Antibody designs against a DUF4926 domain-containing protein

The starting design was an antibody Fv set against a DUF4926 domain-containing protein from Mycobacteriaceae, lying mainly across the target's beta strands. All structures and changes in binding described here were computed, and none was measured at the bench.

Target sequence: MYAEHDVVVLTRDLPEEGLVAGDVGAVVGRYAAGGYEVEFTAADGSTIAVVTLASDDIRPRRRREILHVREVA

Starting design: VH: EVQLVESGGGVVQPGRSLRLSCAASGFTVEVPRSHWVRQAPGKGLEWVAVIGPFVDTTYYADSVKGRFTISRDNSKSTLYLQMNNLRAEDTAVYYCARGTIYYDSSSFYLIKGLPYWGQGTLVTVSS VL: QSVLTQPPSVSAAPGQKVTISCSGSSSKTELLKISWYQQLPGTAPKLLIYDNNKRPSGIPDRFSGSKSGTSATLGITGLQTGDEADYYCGTLPPGQPVLVFGGGTKLTVL

H: and L: mark the antibody's heavy and light chains, each numbered sequentially, and residues without a prefix belong to the target. In CDR-H2, H:Phe54 lay along Val28 through Tyr31 and against Glu37, which formed a salt bridge with H:Arg33 of CDR-H1. In CDR-H3, H:Ile101 and H:Phe108 covered Tyr31 and Thr52, while H:Lys112 paired with Glu17. The light chain met the helical turn at Glu16 and Glu17. Each mutant was built from, and compared with, the best design so far, called the reference.

The first mutant, H:Tyr109Ala, trimmed a CDR-H3 tyrosine that only grazed Thr52. Predicted binding was far weaker, and the complex could not be modelled with confidence. So light a contact hardly explains this, and the ring may instead have supported the loop's shape.

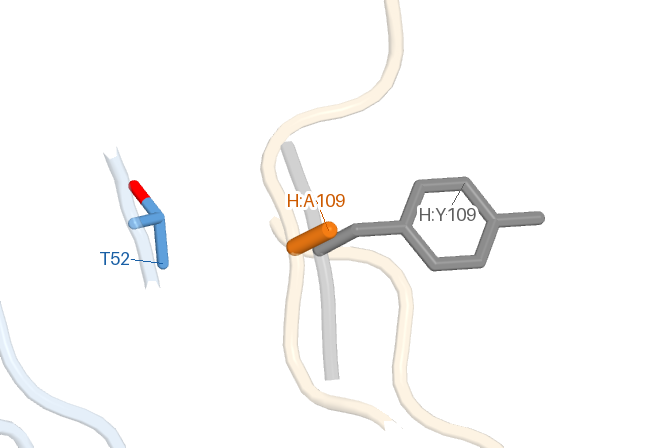
H:Tyr109Ala near Thr52, with the old side chain in gray, the new one in orange and the target in blue. Each close-up shows one of several predicted models, with close polar atoms joined by dashes; the text goes by what most predictions agree on, which may be fewer bonds.

H:Arg33Asn was combined with H:Phe108Leu. The arginine had paired with Glu37, and the phenylalanine had rested on Tyr31, Ala33, Gly35, Thr52 and Ala54. The result was a large predicted loss, with no reliable placement on the target. Losing either the charge or the broad ring could have been responsible.

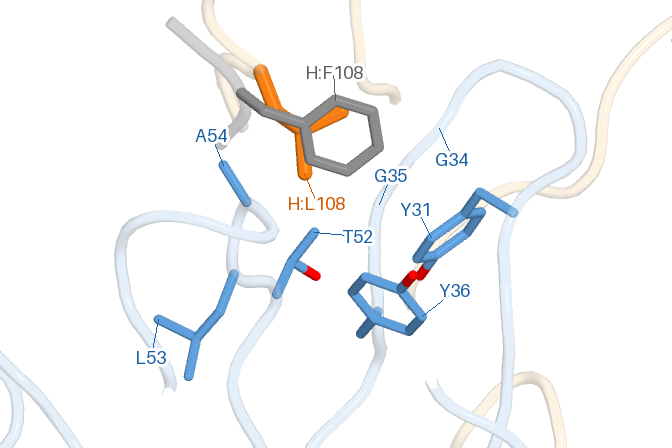
H:Phe108Leu with Tyr31, Gly35, Thr52 and Ala54 among the surrounding target residues.

H:Tyr103Ser replaced a CDR-H3 ring lying on Ala33, while L:Leu31Tyr replaced a CDR-L1 leucine that brushed Pro15 and Glu16. This mutant was predicted to bind better and became the reference. The serine made no lasting contact, and L:Gly95 lost its backbone hydrogen bond to Glu17, but the new tyrosine settled against Pro15. Aromatic rings stack well on proline, a plausible benefit, although neither edit was tested alone.

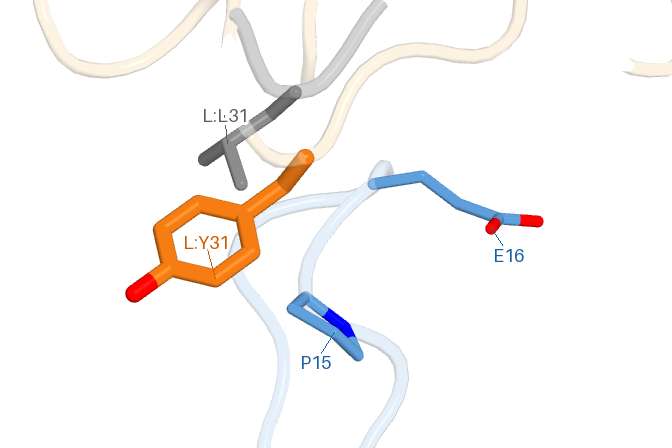
L:Leu31Tyr beside Pro15 and Glu16.

H:Phe54Ile exchanged the ring covering Gly29, Arg30, Tyr31 and Glu37 for a branched aliphatic side chain. The modelled interface deteriorated, and the binding position became uncertain. Glycine leaves the strand's backbone exposed, and a flat ring probably covers such a surface better than isoleucine can.

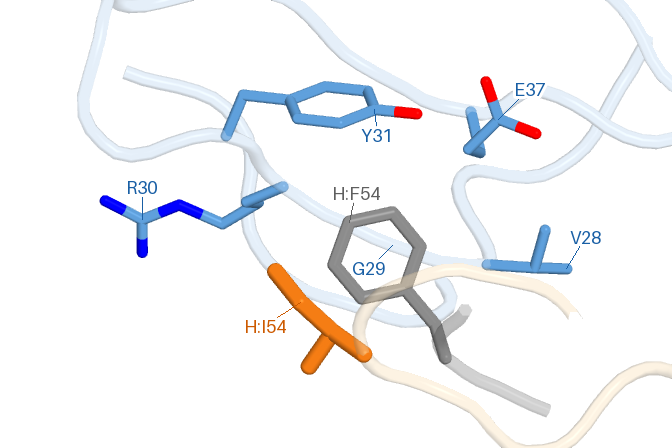
H:Phe54Ile over Val28, Gly29, Arg30, Tyr31 and Glu37.

Another mutant joined H:Arg33Gln to L:Lys33Ile. In the reference, the arginine bonded to both Glu37 and the backbone of Val50, whereas the CDR-L1 lysine had no stable contact. The pair was predicted to be severely damaging, and no dependable complex emerged. Shorter, neutral glutamine cannot form a salt bridge, making it the likelier cause, though the light-chain edit may have contributed.

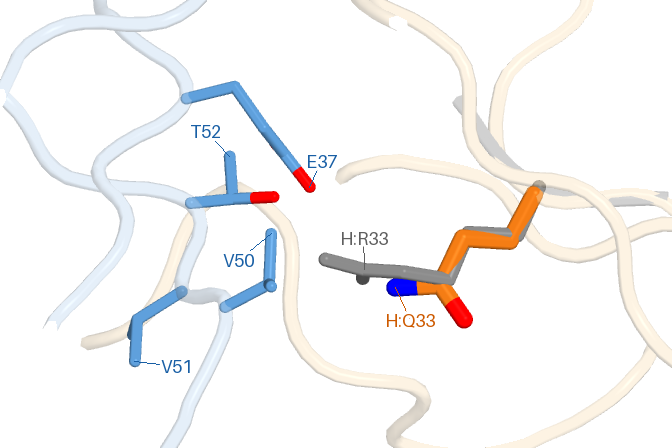
H:Arg33Gln laid onto the earlier design's pose, near Glu37, Val50, Val51 and Thr52.

H:Arg33His and H:Phe54Leu together altered the bonds to Glu37 and Val50 and the ring over Gly29 through Tyr31. The mutant was predicted to bind much worse and could not be confidently docked. Histidine is short and mostly uncharged, and leucine lacks a flat face, so both may have fitted poorly.

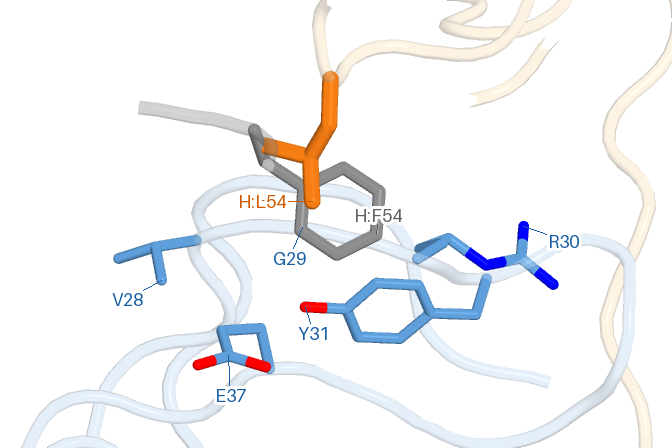
H:Phe54Leu against Val28, Gly29, Arg30, Tyr31 and Glu37.

H:Gly52Leu added a side chain at a CDR-H2 position that had made no steady contact. Predicted binding was stronger, and the edit entered the reference. The leucine leaned on Val50, and nearby H:Phe54 regained contact with Val28. It probably filled an empty space beside a hydrophobic part of the target.

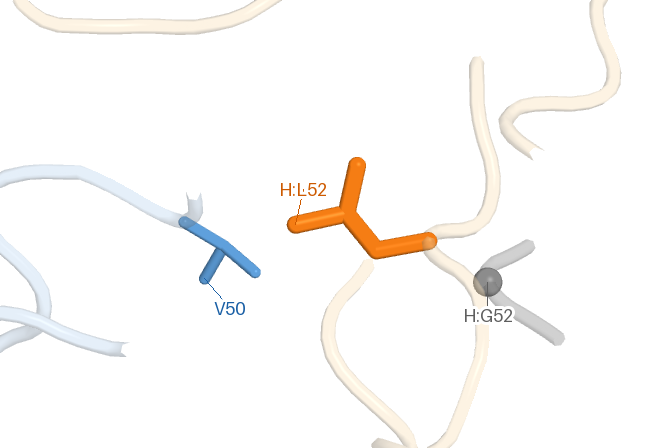
H:Gly52Leu next to Val50.

H:Arg33Leu was then paired with H:Leu110Ser. By this stage the arginine's steady contact was its hydrogen bond to the Val50 backbone, and the CDR-H3 leucine sat against Thr52. The combination gave a predicted loss. H:Leu33 did not engage the target, the serine only skimmed Thr52, and H:Ile101 lost its packing there. A new hydrogen bond from H:Thr57 to Thr47 apparently did not compensate.

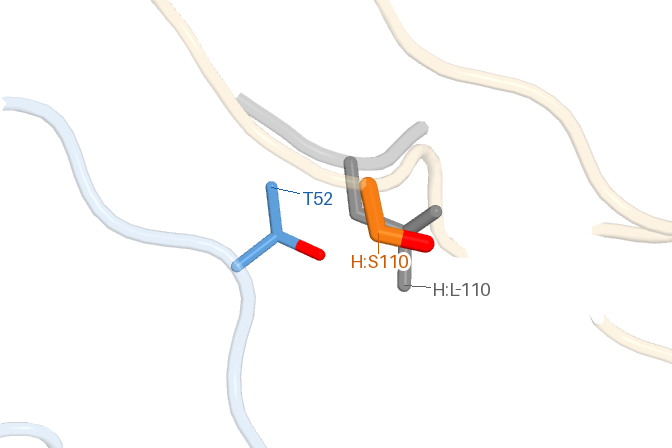
H:Leu110Ser beside Thr52.

H:Leu110Ile changed only the branching of that same side chain on Thr52. The modelled interface deteriorated sharply. Isoleucine still touched Thr52, but H:Ile101 lost that contact and H:Phe54 left Val28, while H:Phe108 gained Gly34 and L:Tyr31 gained Glu16. These scattered shifts suggest a disturbed CDR-H3 fit, although they do not fully explain the size of the effect.

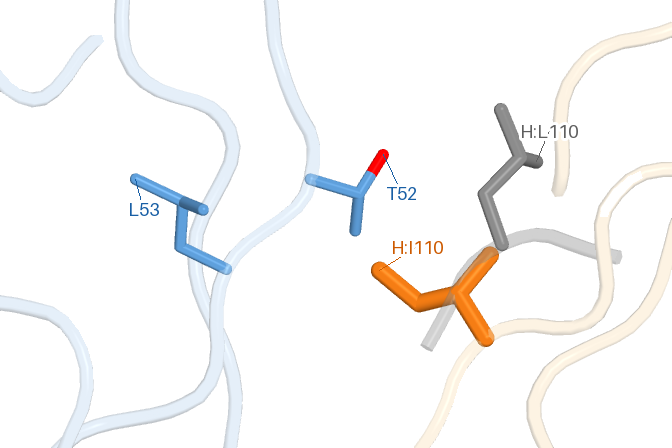
H:Leu110Ile near Thr52 and Leu53.

L:Tyr31Trp enlarged the ring resting on Pro15. The edit was predicted to be tolerated, with no clear advantage, and the reference kept tyrosine. Tryptophan made the same contact, suggesting that either aromatic face was enough to cover the proline.

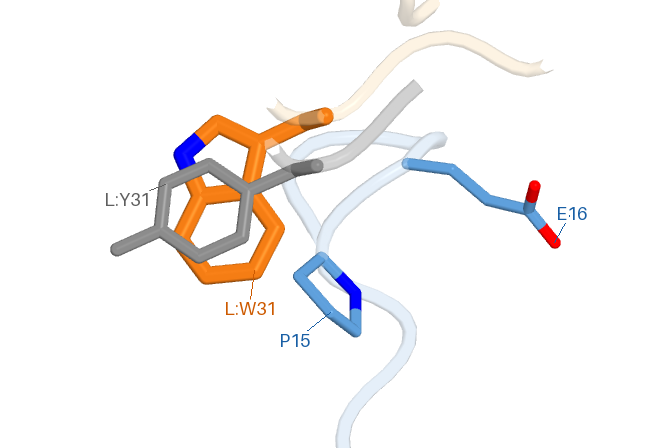
L:Tyr31Trp beside Pro15 and Glu16.

H:Leu52Asp and H:Phe54Tyr changed the leucine on Val50 and the ring spanning Val28 through Tyr31 and Glu37. Predicted binding was much weaker. The aspartate sat close to the like-charged Glu37, and the tyrosine kept most of the old contacts but not Arg30. H:Val55 reached Val50, while H:Pro53 lost its packing on Glu37 and H:Leu110 on Thr52. Charge repulsion was a likely cause, but the tyrosine's share remained unknown.

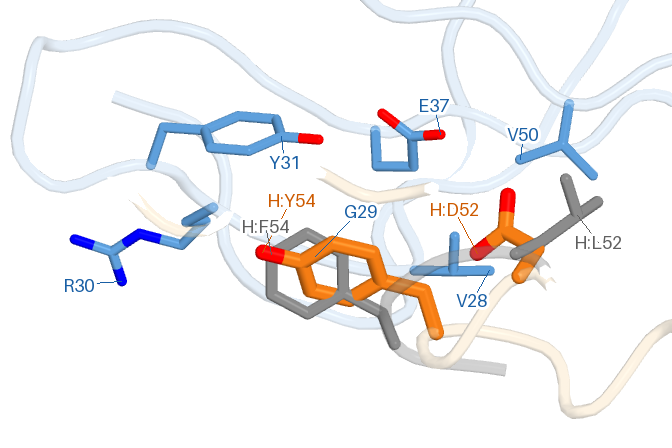
H:Leu52Asp and H:Phe54Tyr with Val28 through Tyr31, Glu37 and Val50.

L:Leu32Asn put a polar residue in place of a CDR-L1 leucine at the fringe of Glu16. Predicted binding was essentially unchanged, and the edit was not kept. Asparagine made no stable contact, so the leucine's light touch probably contributed little.

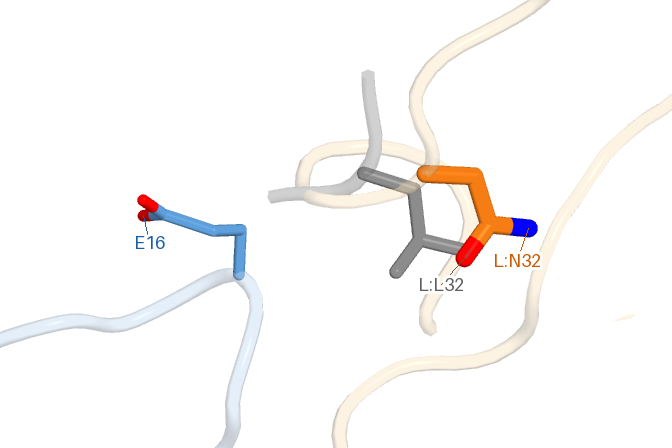
L:Leu32Asn near Glu16.

H:Phe54Leu was tried with H:Leu110Gly, replacing the ring along Val28 through Tyr31 and removing the side chain on Thr52. A large predicted loss followed, and the model gave no trustworthy arrangement of the complex. Each position had already proved sensitive on its own, and glycine may also have loosened CDR-H3.

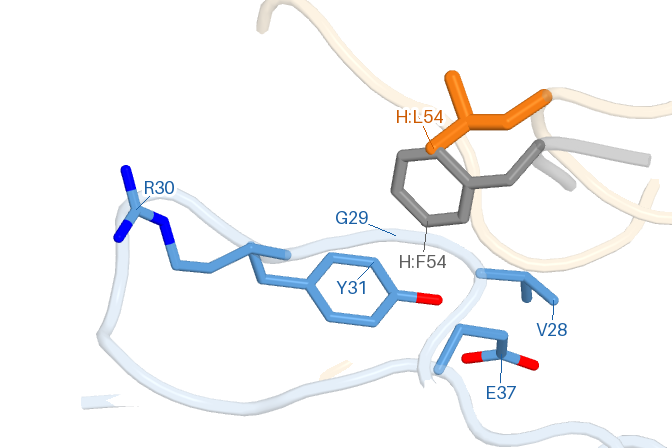
H:Phe54Leu laid onto the earlier design's pose, over Val28 through Tyr31 and Glu37.

H:Val55Thr swapped a methyl for a hydroxyl on a CDR-H2 residue touching Val28. It was predicted to be advantageous and was carried forward. Threonine kept the Val28 contact, L:Pro94 packed against Glu17, and H:Leu110 lost its packing on Thr52. The hydroxyl may suit a partly exposed position, but the contacts offered no clear explanation.

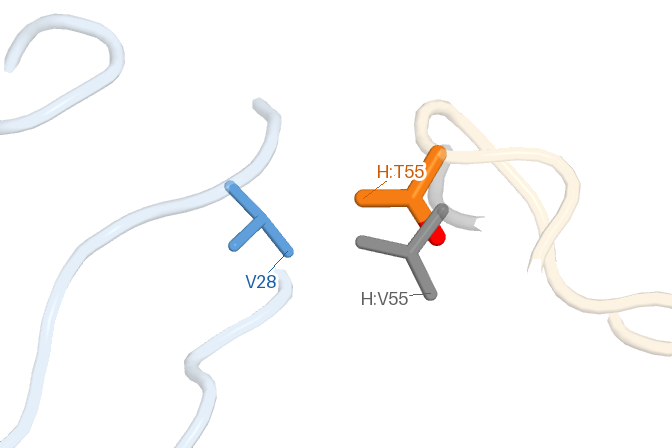
H:Val55Thr against Val28.

H:Asp56Asn in CDR-H2 came with L:Leu92Gly in CDR-L3, at positions that had no steady contact with the target. The modelled interface improved, making this mutant the reference. Neither new residue engaged the target, but the L:Gly95 backbone gained hydrogen bonds to Glu17 and to the Val50 backbone. Glycine may have let CDR-L3 settle, or removing a negative charge may have helped against this acidic target, and the two effects were not separated.

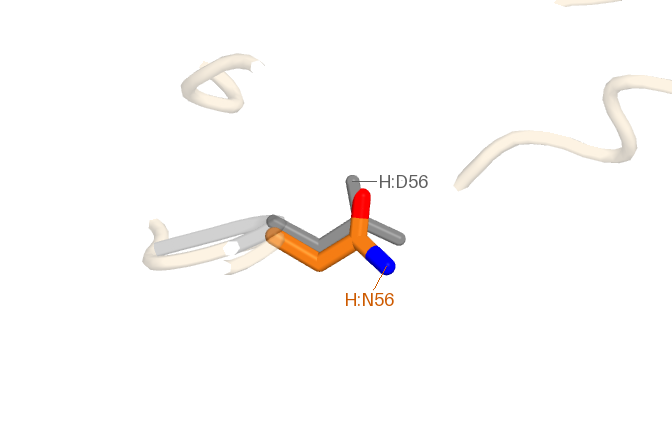
H:Asp56Asn, with no target residue close enough to be drawn.

H:Pro53Thr replaced a CDR-H2 proline in glancing contact with Tyr31 and Glu37. The mutant was predicted to bind worse. Threonine made no lasting contact, and although H:Pro32 now touched Tyr31, the backbone bond between L:Gly95 and Val50 disappeared. The proline's rigidity may have held the loop in a useful shape.

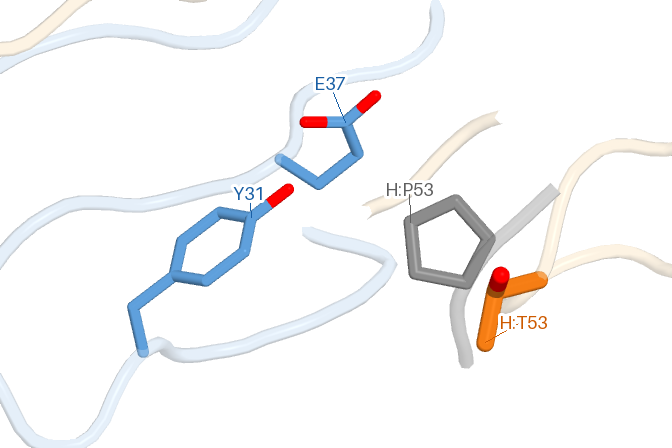
H:Pro53Thr near Tyr31 and Glu37.

L:Leu32Ile reshaped the leucine that brushed Glu16. Predicted binding stayed about level, and the reference was retained. Like asparagine, isoleucine had no steady contact, consistent with a peripheral position.

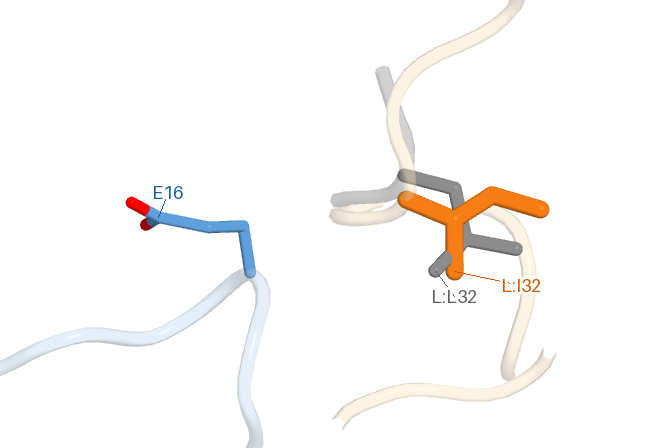
L:Leu32Ile near Glu16.

The best design overall carried H:Gly52Leu, H:Val55Thr, H:Asp56Asn, H:Tyr103Ser, L:Leu31Tyr and L:Leu92Gly. It was predicted to bind far better than the starting design, with a confidently modelled interface.

Final design: VH: EVQLVESGGGVVQPGRSLRLSCAASGFTVEVPRSHWVRQAPGKGLEWVAVILPFTNTTYYADSVKGRFTISRDNSKSTLYLQMNNLRAEDTAVYYCARGTIYSDSSSFYLIKGLPYWGQGTLVTVSS VL: QSVLTQPPSVSAAPGQKVTISCSGSSSKTEYLKISWYQQLPGTAPKLLIYDNNKRPSGIPDRFSGSKSGTSATLGITGLQTGDEADYYCGTGPPGQPVLVFGGGTKLTVL

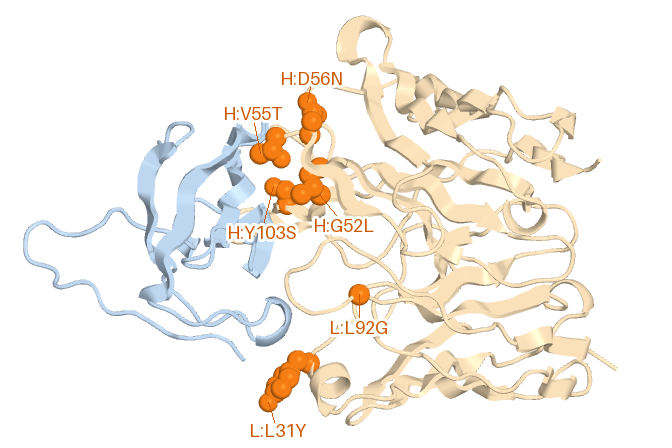
The whole final complex, with the target in pale blue, the binder in pale orange and side chains that differ from the start as orange spheres.

Against this target, the predictions favored broad packing on the strands: phenylalanine at H:54 over Val28 through Tyr31, leucine at H:52 on Val50, and threonine at H:55 on Val28. H:Ile101 and H:Phe108 covered Tyr31 and Thr52, though neither was tested alone. At the helical edge, tyrosine or tryptophan at L:31 suited Pro15, and H:Lys112 kept its salt bridge to Glu17. Hydrogen bonds to exposed target backbone completed the interface, from H:Arg33 and L:Gly95 to Val50 and from L:Gln96 to Thr47 and Ile48.

The predictions argued against an aliphatic residue at H:54 and probably against a negative charge near Glu37. They also favored keeping H:Arg33, since every mutant lacking it fared worse, although each carried a second edit. H:Pro53, H:Tyr109 and H:Leu110 were best left alone despite their light or variable contacts, possibly because they shaped the loops, whereas L:32 accepted both polar and hydrophobic replacements.